Designing a minibinder for a Streptomyces response regulator

How can a small protein cover exposed hydrocarbon while accommodating the charges around it? That is the problem posed by this largely helical site on a Streptomyces response regulator transcription factor, where leucines lie among acidic, basic and other polar side chains. Burying nonpolar surface is favorable, but a polar group that gives up water needs a new partner.

The target sequence is: MPTVLIVNDQELRRLCYHLLLDSEPDLSPVGEAAGGAEAVRMSTALRPDVVLMHIFKPGTDSIDTVRRIARGDSPPHPRVLVLAPVGPDGYAWAALAAGADALLPENTAPHELTAAIRAVEAGGAVIPPGLTRQLIDTIRRRPPASASLPTERLGALTERERQVLAAVASGWSTTEIAAHLSLAPTTVKSHVCRILTKIGARSRVQAVAFAYESGLTEPHTTRSPLPAPGRARPTL

The starting 76-residue minibinder is: GEEEEEEEEEEELRERLQEYVEQYLGDYDELQERGEKLSEEVKFIIRIMIEVLKKMENSFDKENAKKMIKRLEKML

Folding the sequences together gives this model.
Amino acid sequence: MPTVLIVNDQELRRLCYHLLLDSEPDLSPVGEAAGGAEAVRMSTALRPDVVLMHIFKPGTDSIDTVRRIARGDSPPHPRVLVLAPVGPDGYAWAALAAGADALLPENTAPHELTAAIRAVEAGGAVIPPGLTRQLIDTIRRRPPASASLPTERLGALTERERQVLAAVASGWSTTEIAAHLSLAPTTVKSHVCRILTKIGARSRVQAVAFAYESGLTEPHTTRSPLPAPGRARPTL
Amino acid sequence: GEEEEEEEEEEELRERLQEYVEQYLGDYDELQERGEKLSEEVKFIIRIMIEVLKKMENSFDKENAKKMIKRLEKML
């Protein structure tokens, strides 16, 4: 019987999910956490099969929480199912790269949610149809035989542009990147636009894919995705 | 023993759910008086509450659960 840890900062949502899961004969809610630090502690203590994690504000410390639960120092690790707002910020890609096994819209219907928990526990992955289409389109529109290799296009980026791209690939919001790099949000948006042009990407999803393909970012768990000031790029 | 504790915990959870349902129904009446619409977040919570009430129908007062479901469904 799969055990589930519920992570949600809203009491009513936690109660509703608890009762929903408890009503299923094959699912067992074993605990609730309101925030990331508590979620990490409870995941270690309870060793649930699945962590159902609702991320209310994408780009806070939520990606780090996913990484610490899914890829922390204490195996075996739970499967991580993320409920989050759908958006263009590359957040879905970063959550999956951090170790999430599924990403669902935060308003996913109850029966779809329980079905996704079962699929994830059985070793599957669940990705929303819109993101799946974007991934397919990215693969089709990014032929390996483009005019230049990804490593060559990476060389066209300035040091600051590489820092911004690495943060985008790690799921940071425009606001978080701006705060971390001491830039205005409009400046970060300008950097993103220039990066897209230089690497031949038409979307943030394509930019994230480029970052992984070029070796700028690695899908391993890290404590900080951004390099120290003055570094060219993160290494493996 | 453990069976009695589980029944008491389940009943407490049901009471909490009923309190939240009643709070939402009251808040809806206020929104209707102001001519305001439910947010998508509130609609989502109502859908979860309906699903939970349907699954717990045999563990709840059946007529009360059906009345709550009908009232919540009218809000959507």

All structures and rankings here come from computation, and no affinity is measured. The starting design has no reliably predicted binding position. It is the first baseline, and each candidate is made from, and compared with, the baseline of the moment.

What happens on changing the binder's phenylalanine 44 to tyrosine, in its second helix?

Result: The candidate ranks better and becomes the baseline. A defined complex emerges, with binder Tyr44 resting against the target's Arg13, Asn107 and Thr108 and hydrogen bonding to its Tyr17 and the backbone of Thr108. The only added group is a hydroxyl, which probably helps fix the ring in these polar surroundings.

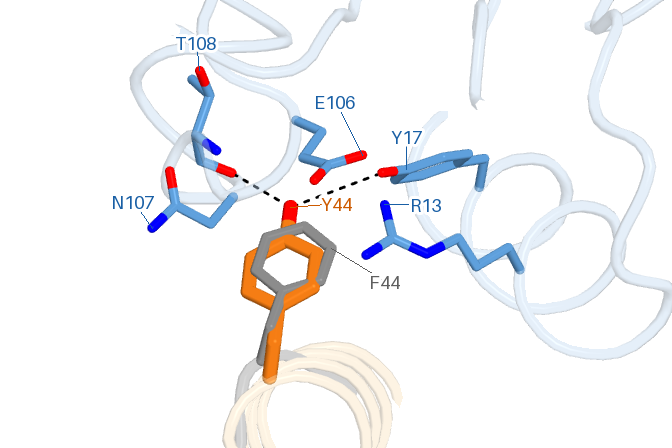
Phenylalanine 44 to tyrosine near target Arg13, Tyr17, Asn107 and Thr108, with the old side chain gray, the new one orange and target residues blue. Dashes in these pictures mark polar contacts in a single prediction; the text counts only contacts that most of the models share.

In the binder's first helix, what is the effect of leucine 13 to valine?

Result: It ranks worse, so leucine stays. Binder Leu13 lies across the target's Leu15, His18 and Leu19, whereas valine reaches only Leu19. Both are nonpolar, so the shorter reach is a likely explanation.

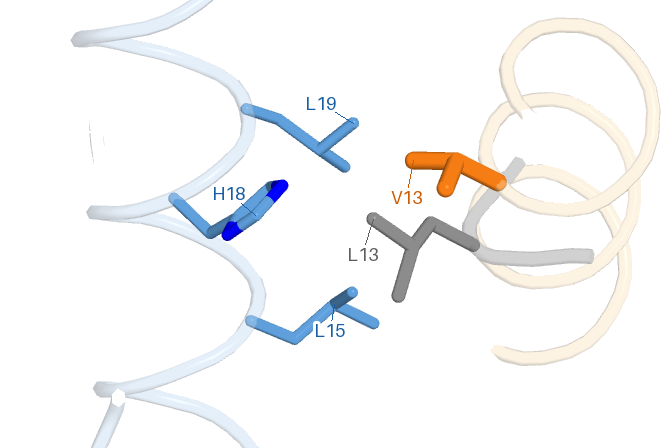
Leucine 13 to valine, with target Leu15, His18 and Leu19.

How does isoleucine 48 to threonine, in the binder's second helix, fare?

Result: The modelled interaction gets much weaker, and the change is dropped. Binder Ile48 sits against target Cys16 and Tyr17, but with threonine no dependable complex is predicted. Threonine keeps the branched shape while being smaller and more polar, which suggests that this spot needs hydrocarbon bulk.

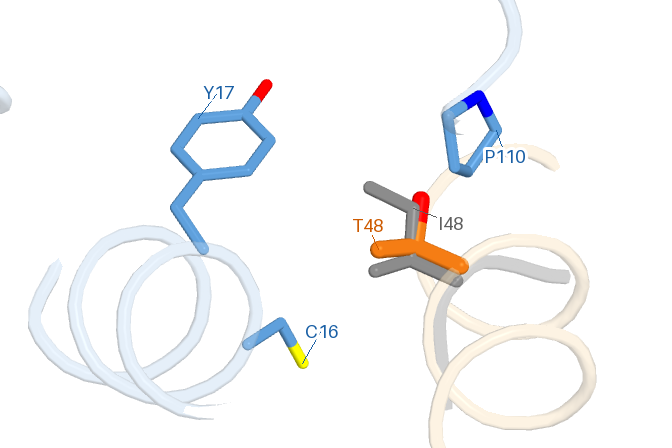
Isoleucine 48 to threonine, with target Cys16, Tyr17 and Pro110.

Farther along that helix, what comes of lysine 55 to asparagine?

Result: This candidate ranks worse, and lysine is kept. Binder Lys55 touches target Ser23 and forms a salt bridge, a pairing of opposite charges, with Glu24. The short, neutral asparagine hydrogen bonds to Ser23 but gives up the bridge, apparently an unequal trade.

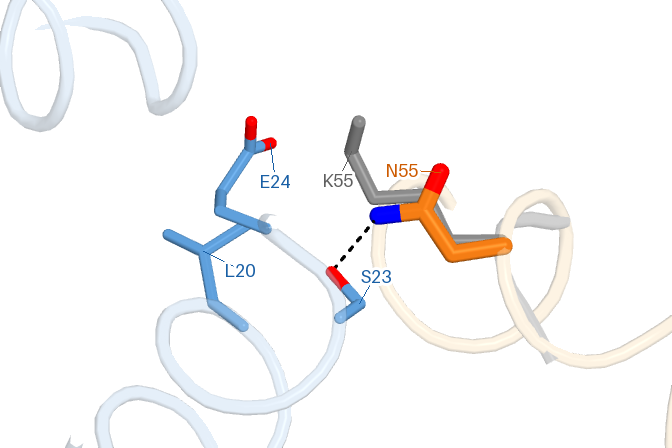
Lysine 55 to asparagine, with target Leu20, Ser23 and Glu24.

Back at binder position 44, what does tyrosine 44 to leucine do?

Result: It ranks far worse, leaving the baseline as it is. The binder no longer has a trustworthy placement. Leucine offers neither a flat ring to lay against target Arg13 nor a hydroxyl for the polar groups nearby, so hydrophobicity alone seems insufficient.

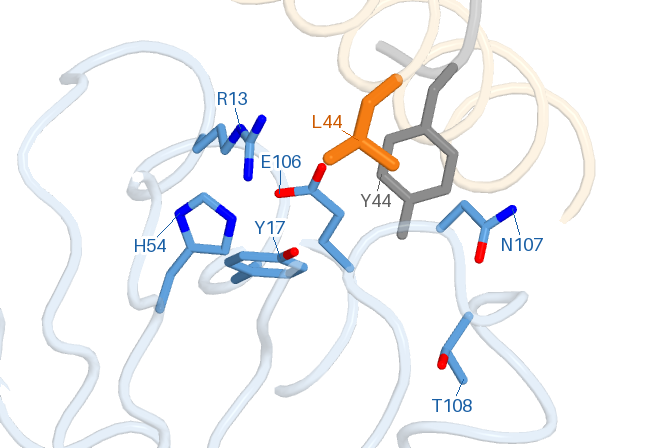
Tyrosine 44 to leucine, with target Arg13, Tyr17, Asn107 and Thr108.

And methionine 56 to tyrosine, in the binder's second helix?

Result: The modelled interaction gets much stronger, and Tyr56 joins Tyr44 in the baseline. Methionine contacts only the target's Leu19. Tyrosine lies against both Leu19 and Ser23 and hydrogen bonds to their backbone, while binder Glu41 gains a hydrogen bond to target Gln10. A ring with a polar tip plausibly suits this meeting of nonpolar surface and accessible backbone.

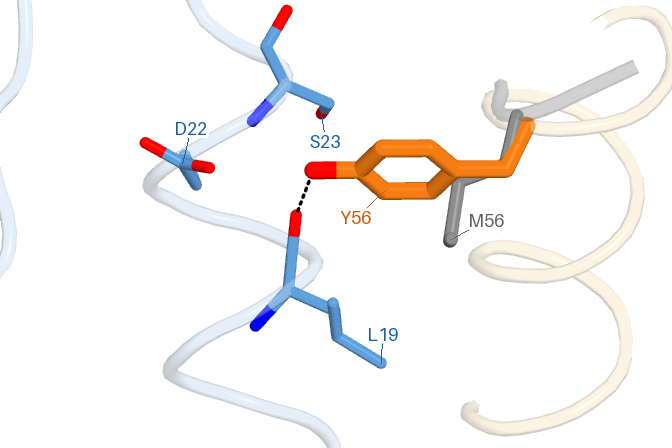
Methionine 56 to tyrosine, with target Leu19, Asp22 and Ser23.

What if the binder takes leucine 13 to isoleucine, arginine 16 to lysine and isoleucine 45 to lysine together?

Result: The combination ranks far worse and is set aside. No reliable complex remains. In the baseline, binder Leu13 covers the target's Leu15 patch, binder Arg16 pairs with target Glu11, and binder Ile45 touches target Leu12, Arg13 and Pro234. A lysine beside that leucine and arginine could be costly, but no change can be blamed individually.

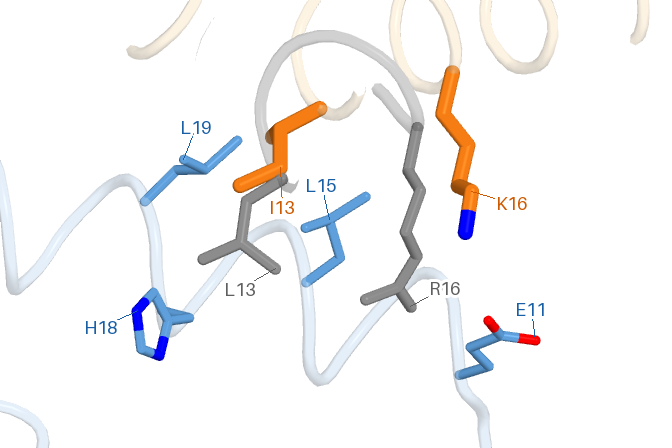
Leucine 13 to isoleucine and arginine 16 to lysine, with target Glu11, Leu15, His18 and Leu19.

How does the binder's first helix respond to glutamine 23 to tyrosine?

Result: The candidate ranks far worse, so glutamine remains. Binder Gln23 hydrogen bonds to Arg233 in the target's C-terminal tail, while tyrosine finds no lasting partner. Elsewhere, binder Glu41 gains a salt bridge to target Arg13, and binder Tyr56 a hydrogen bond to target Asp22. However, binder Tyr44 loses its bond to target Tyr17, and binder Val52 and Lys55 leave target Cys16 and Leu20, respectively. The cost may lie in this wider shift.

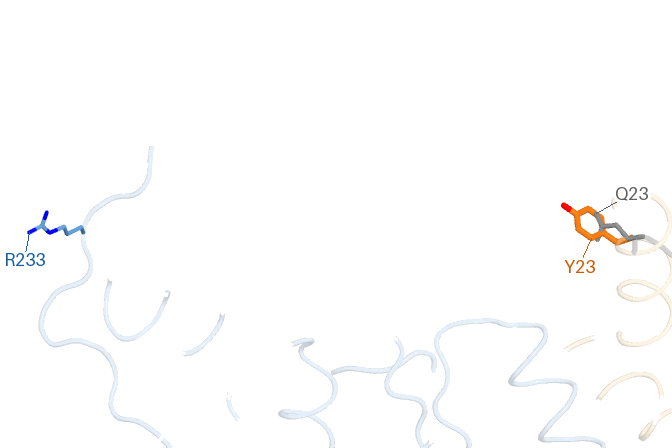
Glutamine 23 to tyrosine, with target Arg233.

In the same helix, what follows from tyrosine 20 to phenylalanine?

Result: The modelled interaction becomes much weaker, and tyrosine is retained. Phenylalanine still touches target Leu12 and Leu15 and lies against Glu11, but the hydrogen bond to Glu11 is gone, as are the contacts with Ala232 and Arg233. Binder Val52 also leaves target Cys16, although binder Tyr56 gains a bond to target Asp22. The hydroxyl appears to let the ring cover leucines while satisfying the neighboring acid.

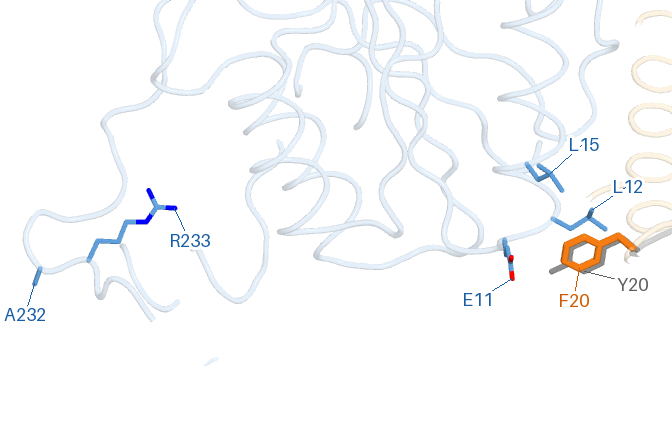
Tyrosine 20 to phenylalanine, with target Glu11, Leu12, Leu15, Ala232 and Arg233.

Where does the binder stand with leucine 13 to isoleucine, leucine 38 to asparagine and isoleucine 45 to leucine?

Result: It ranks far worse, and none of these changes carries forward. Its placement becomes uncertain. Binder Leu38, in a loop, only grazes target Leu236 in the baseline, whereas binder positions 13 and 45 lie against the target's leucine patch. Even swaps between isomers alter side-chain shape and might disturb the fit, but their effects cannot be separated here.

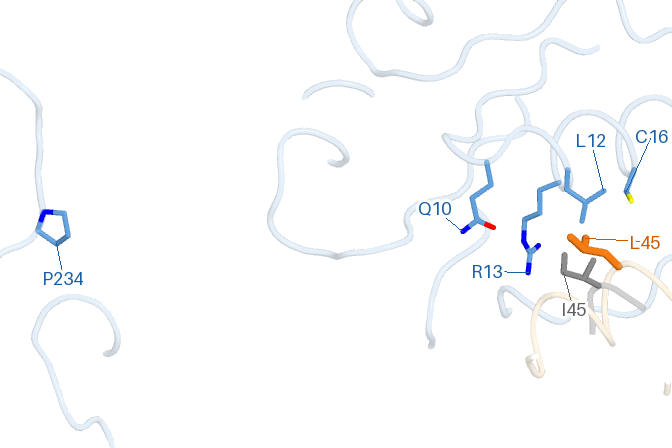
Isoleucine 45 to leucine, with target Gln10, Leu12, Arg13, Cys16 and Pro234.

With Tyr56 now in the binder, what is the effect of tyrosine 44 to phenylalanine?

Result: The reversal ranks far worse, and Tyr44 stays. The ring still meets target Arg13, Asn107 and Thr108, but loses contact with Glu106 and the hydrogen bonds to Tyr17 and the Thr108 backbone. Since much of the packing survives, this is good evidence that the hydroxyl itself matters to the prediction.

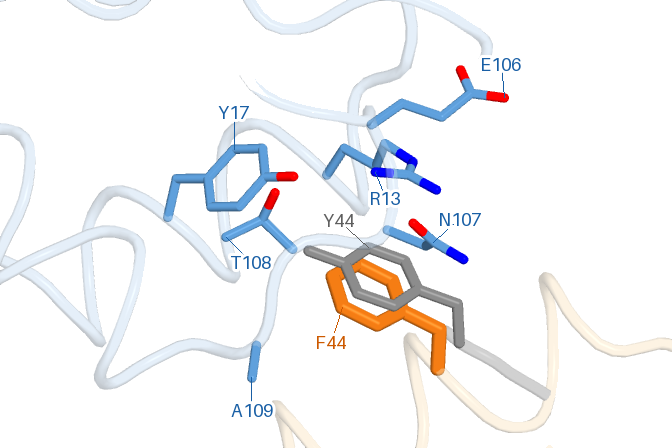
Tyrosine 44 to phenylalanine, with target Arg13, Tyr17, Glu106, Asn107 and Thr108.

What about combining arginine 16 to tyrosine, glutamate 41 to aspartate and tyrosine 56 to leucine in the binder?

Result: The modelled interaction weakens sharply, so the baseline holds. No credible complex is found. Tyrosine lacks binder Arg16's charge for target Glu11, aspartate may fall short of binder Glu41's target partners Gln10 and Arg231, and leucine cannot make binder Tyr56's hydrogen bonds. Any of these could contribute.

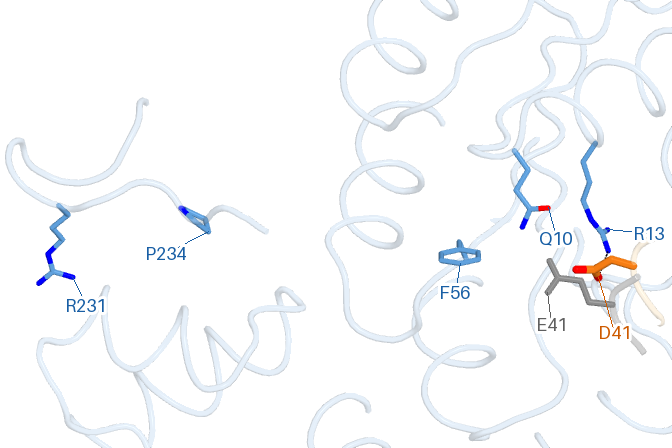
Glutamate 41 to aspartate, with target Gln10, Arg13, Arg231 and Pro234.

What does tyrosine 24 to lysine do in the binder's first helix?

Result: It ranks far worse and is discarded. Binder Tyr24 nestles against target Leu12, Arg233 and Leu236 and hydrogen bonds to the backbone of Pro234. With lysine, the binder has no settled position, perhaps because a flexible, positive side chain suits neither the leucines nor the arginine.

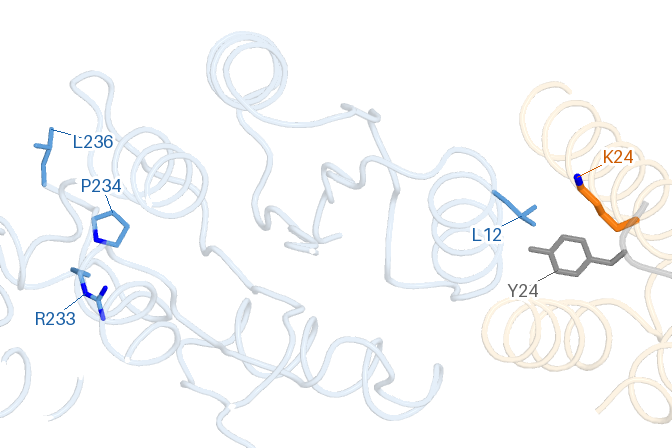
Tyrosine 24 to lysine, with target Leu12, Arg233, Pro234 and Leu236.

At the same binder position, how does tyrosine 24 to isoleucine compare?

Result: This too ranks far worse than the baseline, which keeps Tyr24. Isoleucine only brushes target Leu12, and binder Met49 and Val52 lose touch with target Leu12 and Cys16, respectively. Charge therefore cannot explain both outcomes at this position. Tyrosine's broad ring, its hydroxyl or both are probably needed.

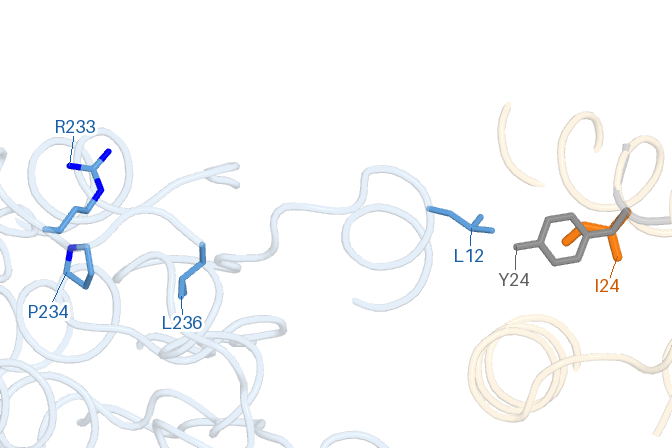
Tyrosine 24 to isoleucine, with target Leu12, Arg233, Pro234 and Leu236.

How does the binder do with arginine 16 to isoleucine, leucine 17 to tyrosine and tyrosine 56 to tryptophan?

Result: The candidate ranks far worse and is not kept. Its binding position cannot be predicted with confidence. Binder Leu17 and Tyr56 both touch target Leu19, so enlarging them may crowd it, while isoleucine forfeits the salt bridge to target Glu11. The individual contributions are unknown.

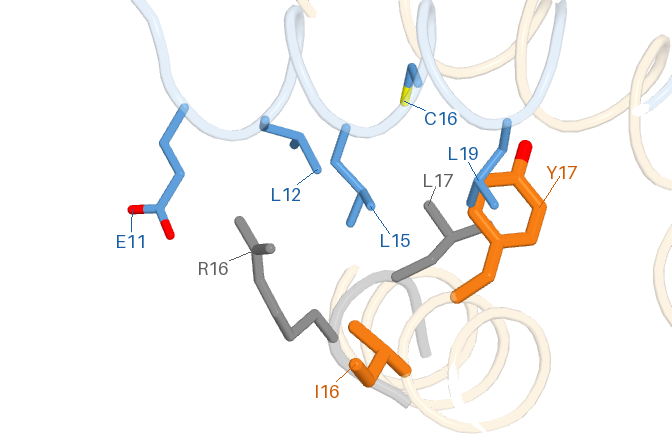
Leucine 17 to tyrosine and arginine 16 to isoleucine, with target Glu11, Leu12, Leu15, Cys16 and Leu19.

What happens with glutamate 10 to arginine, leucine 13 to arginine and isoleucine 45 to methionine in the binder?

Result: The modelled interaction gets stronger, and all of these changes enter the baseline. Binder Glu10 sits close to the like-charged target Asp22, and arginine turns that into a salt bridge. Binder Arg13 keeps leucine's contacts with target Leu15, His18 and Leu19, adding a hydrogen bond to His18 and a salt bridge to Glu32. Binder Met45 stays against target Leu12 and Arg13 but leaves Pro234.

Elsewhere, binder Tyr20 settles against target Glu11, binder Ile48 trades target Tyr17 for Pro110, and binder Glu41 loses its bond to target Gln10. Better charge matching is a plausible reason for the gain, though no single change can claim it.

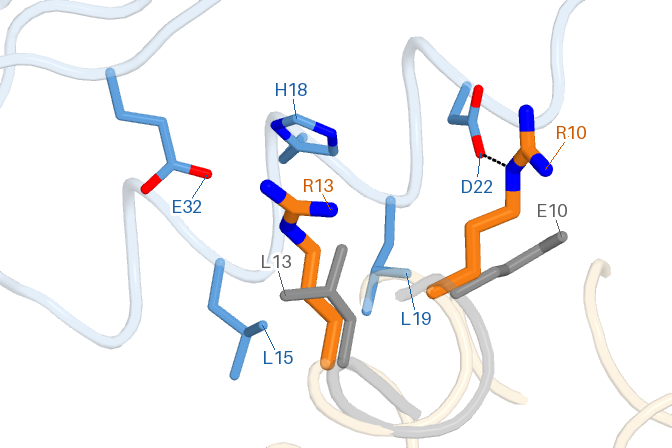
Leucine 13 to arginine and glutamate 10 to arginine, with target Leu15, His18, Leu19, Asp22 and Glu32.

This is the best design overall. It ranks far better than the start and has a confidently predicted interface, carrying Arg10, Arg13, Tyr44, Met45 and Tyr56.

Its sequence is: GEEEEEEEEREERRERLQEYVEQYLGDYDELQERGEKLSEEVKYMIRIMIEVLKKYENSFDKENAKKMIKRLEKML

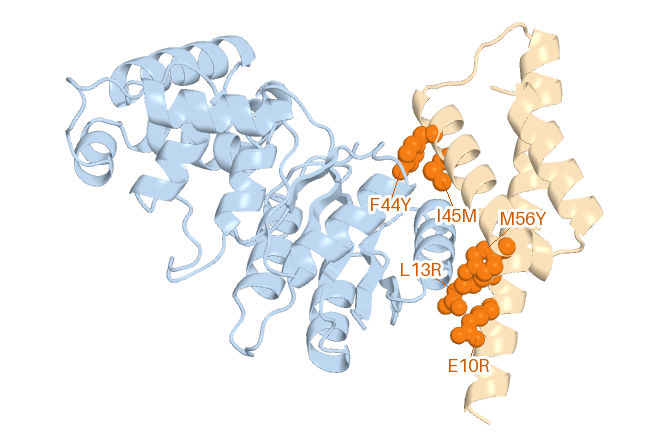
The whole final complex, with the target pale blue, the binder pale orange and side chains that differ from the start as orange spheres.

What, then, does this target want? The predictions favor a nonpolar center, with binder Leu17, Met45, Ile48, Met49 and Val52 covering the target's Leu12, Cys16, Leu19, Leu20 and Pro110. Around it they favor tyrosines: binder Tyr44 bonding to target Tyr17 and Thr108, binder Tyr20 to target Glu11, and binder Tyr56 to the target backbone at Leu19 and Ser23. Binder Tyr24 is also preferred, although in the final model it rests on target Leu12 without the earlier tail contacts.

At the rim, the predictions favor long side chains of complementary charge. Binder Arg10, Arg13, Arg16 and Lys55 meet target Asp22, Glu32, Glu11 and Glu24, respectively, and binder Glu41 meets target Arg13. Of these, only Lys55 is tested alone.

The models argue against removing the hydroxyl at binder position 20 or 44, shortening position 13 or 55, making position 48 small and polar, placing tyrosine at 23, or giving up the ring at 24.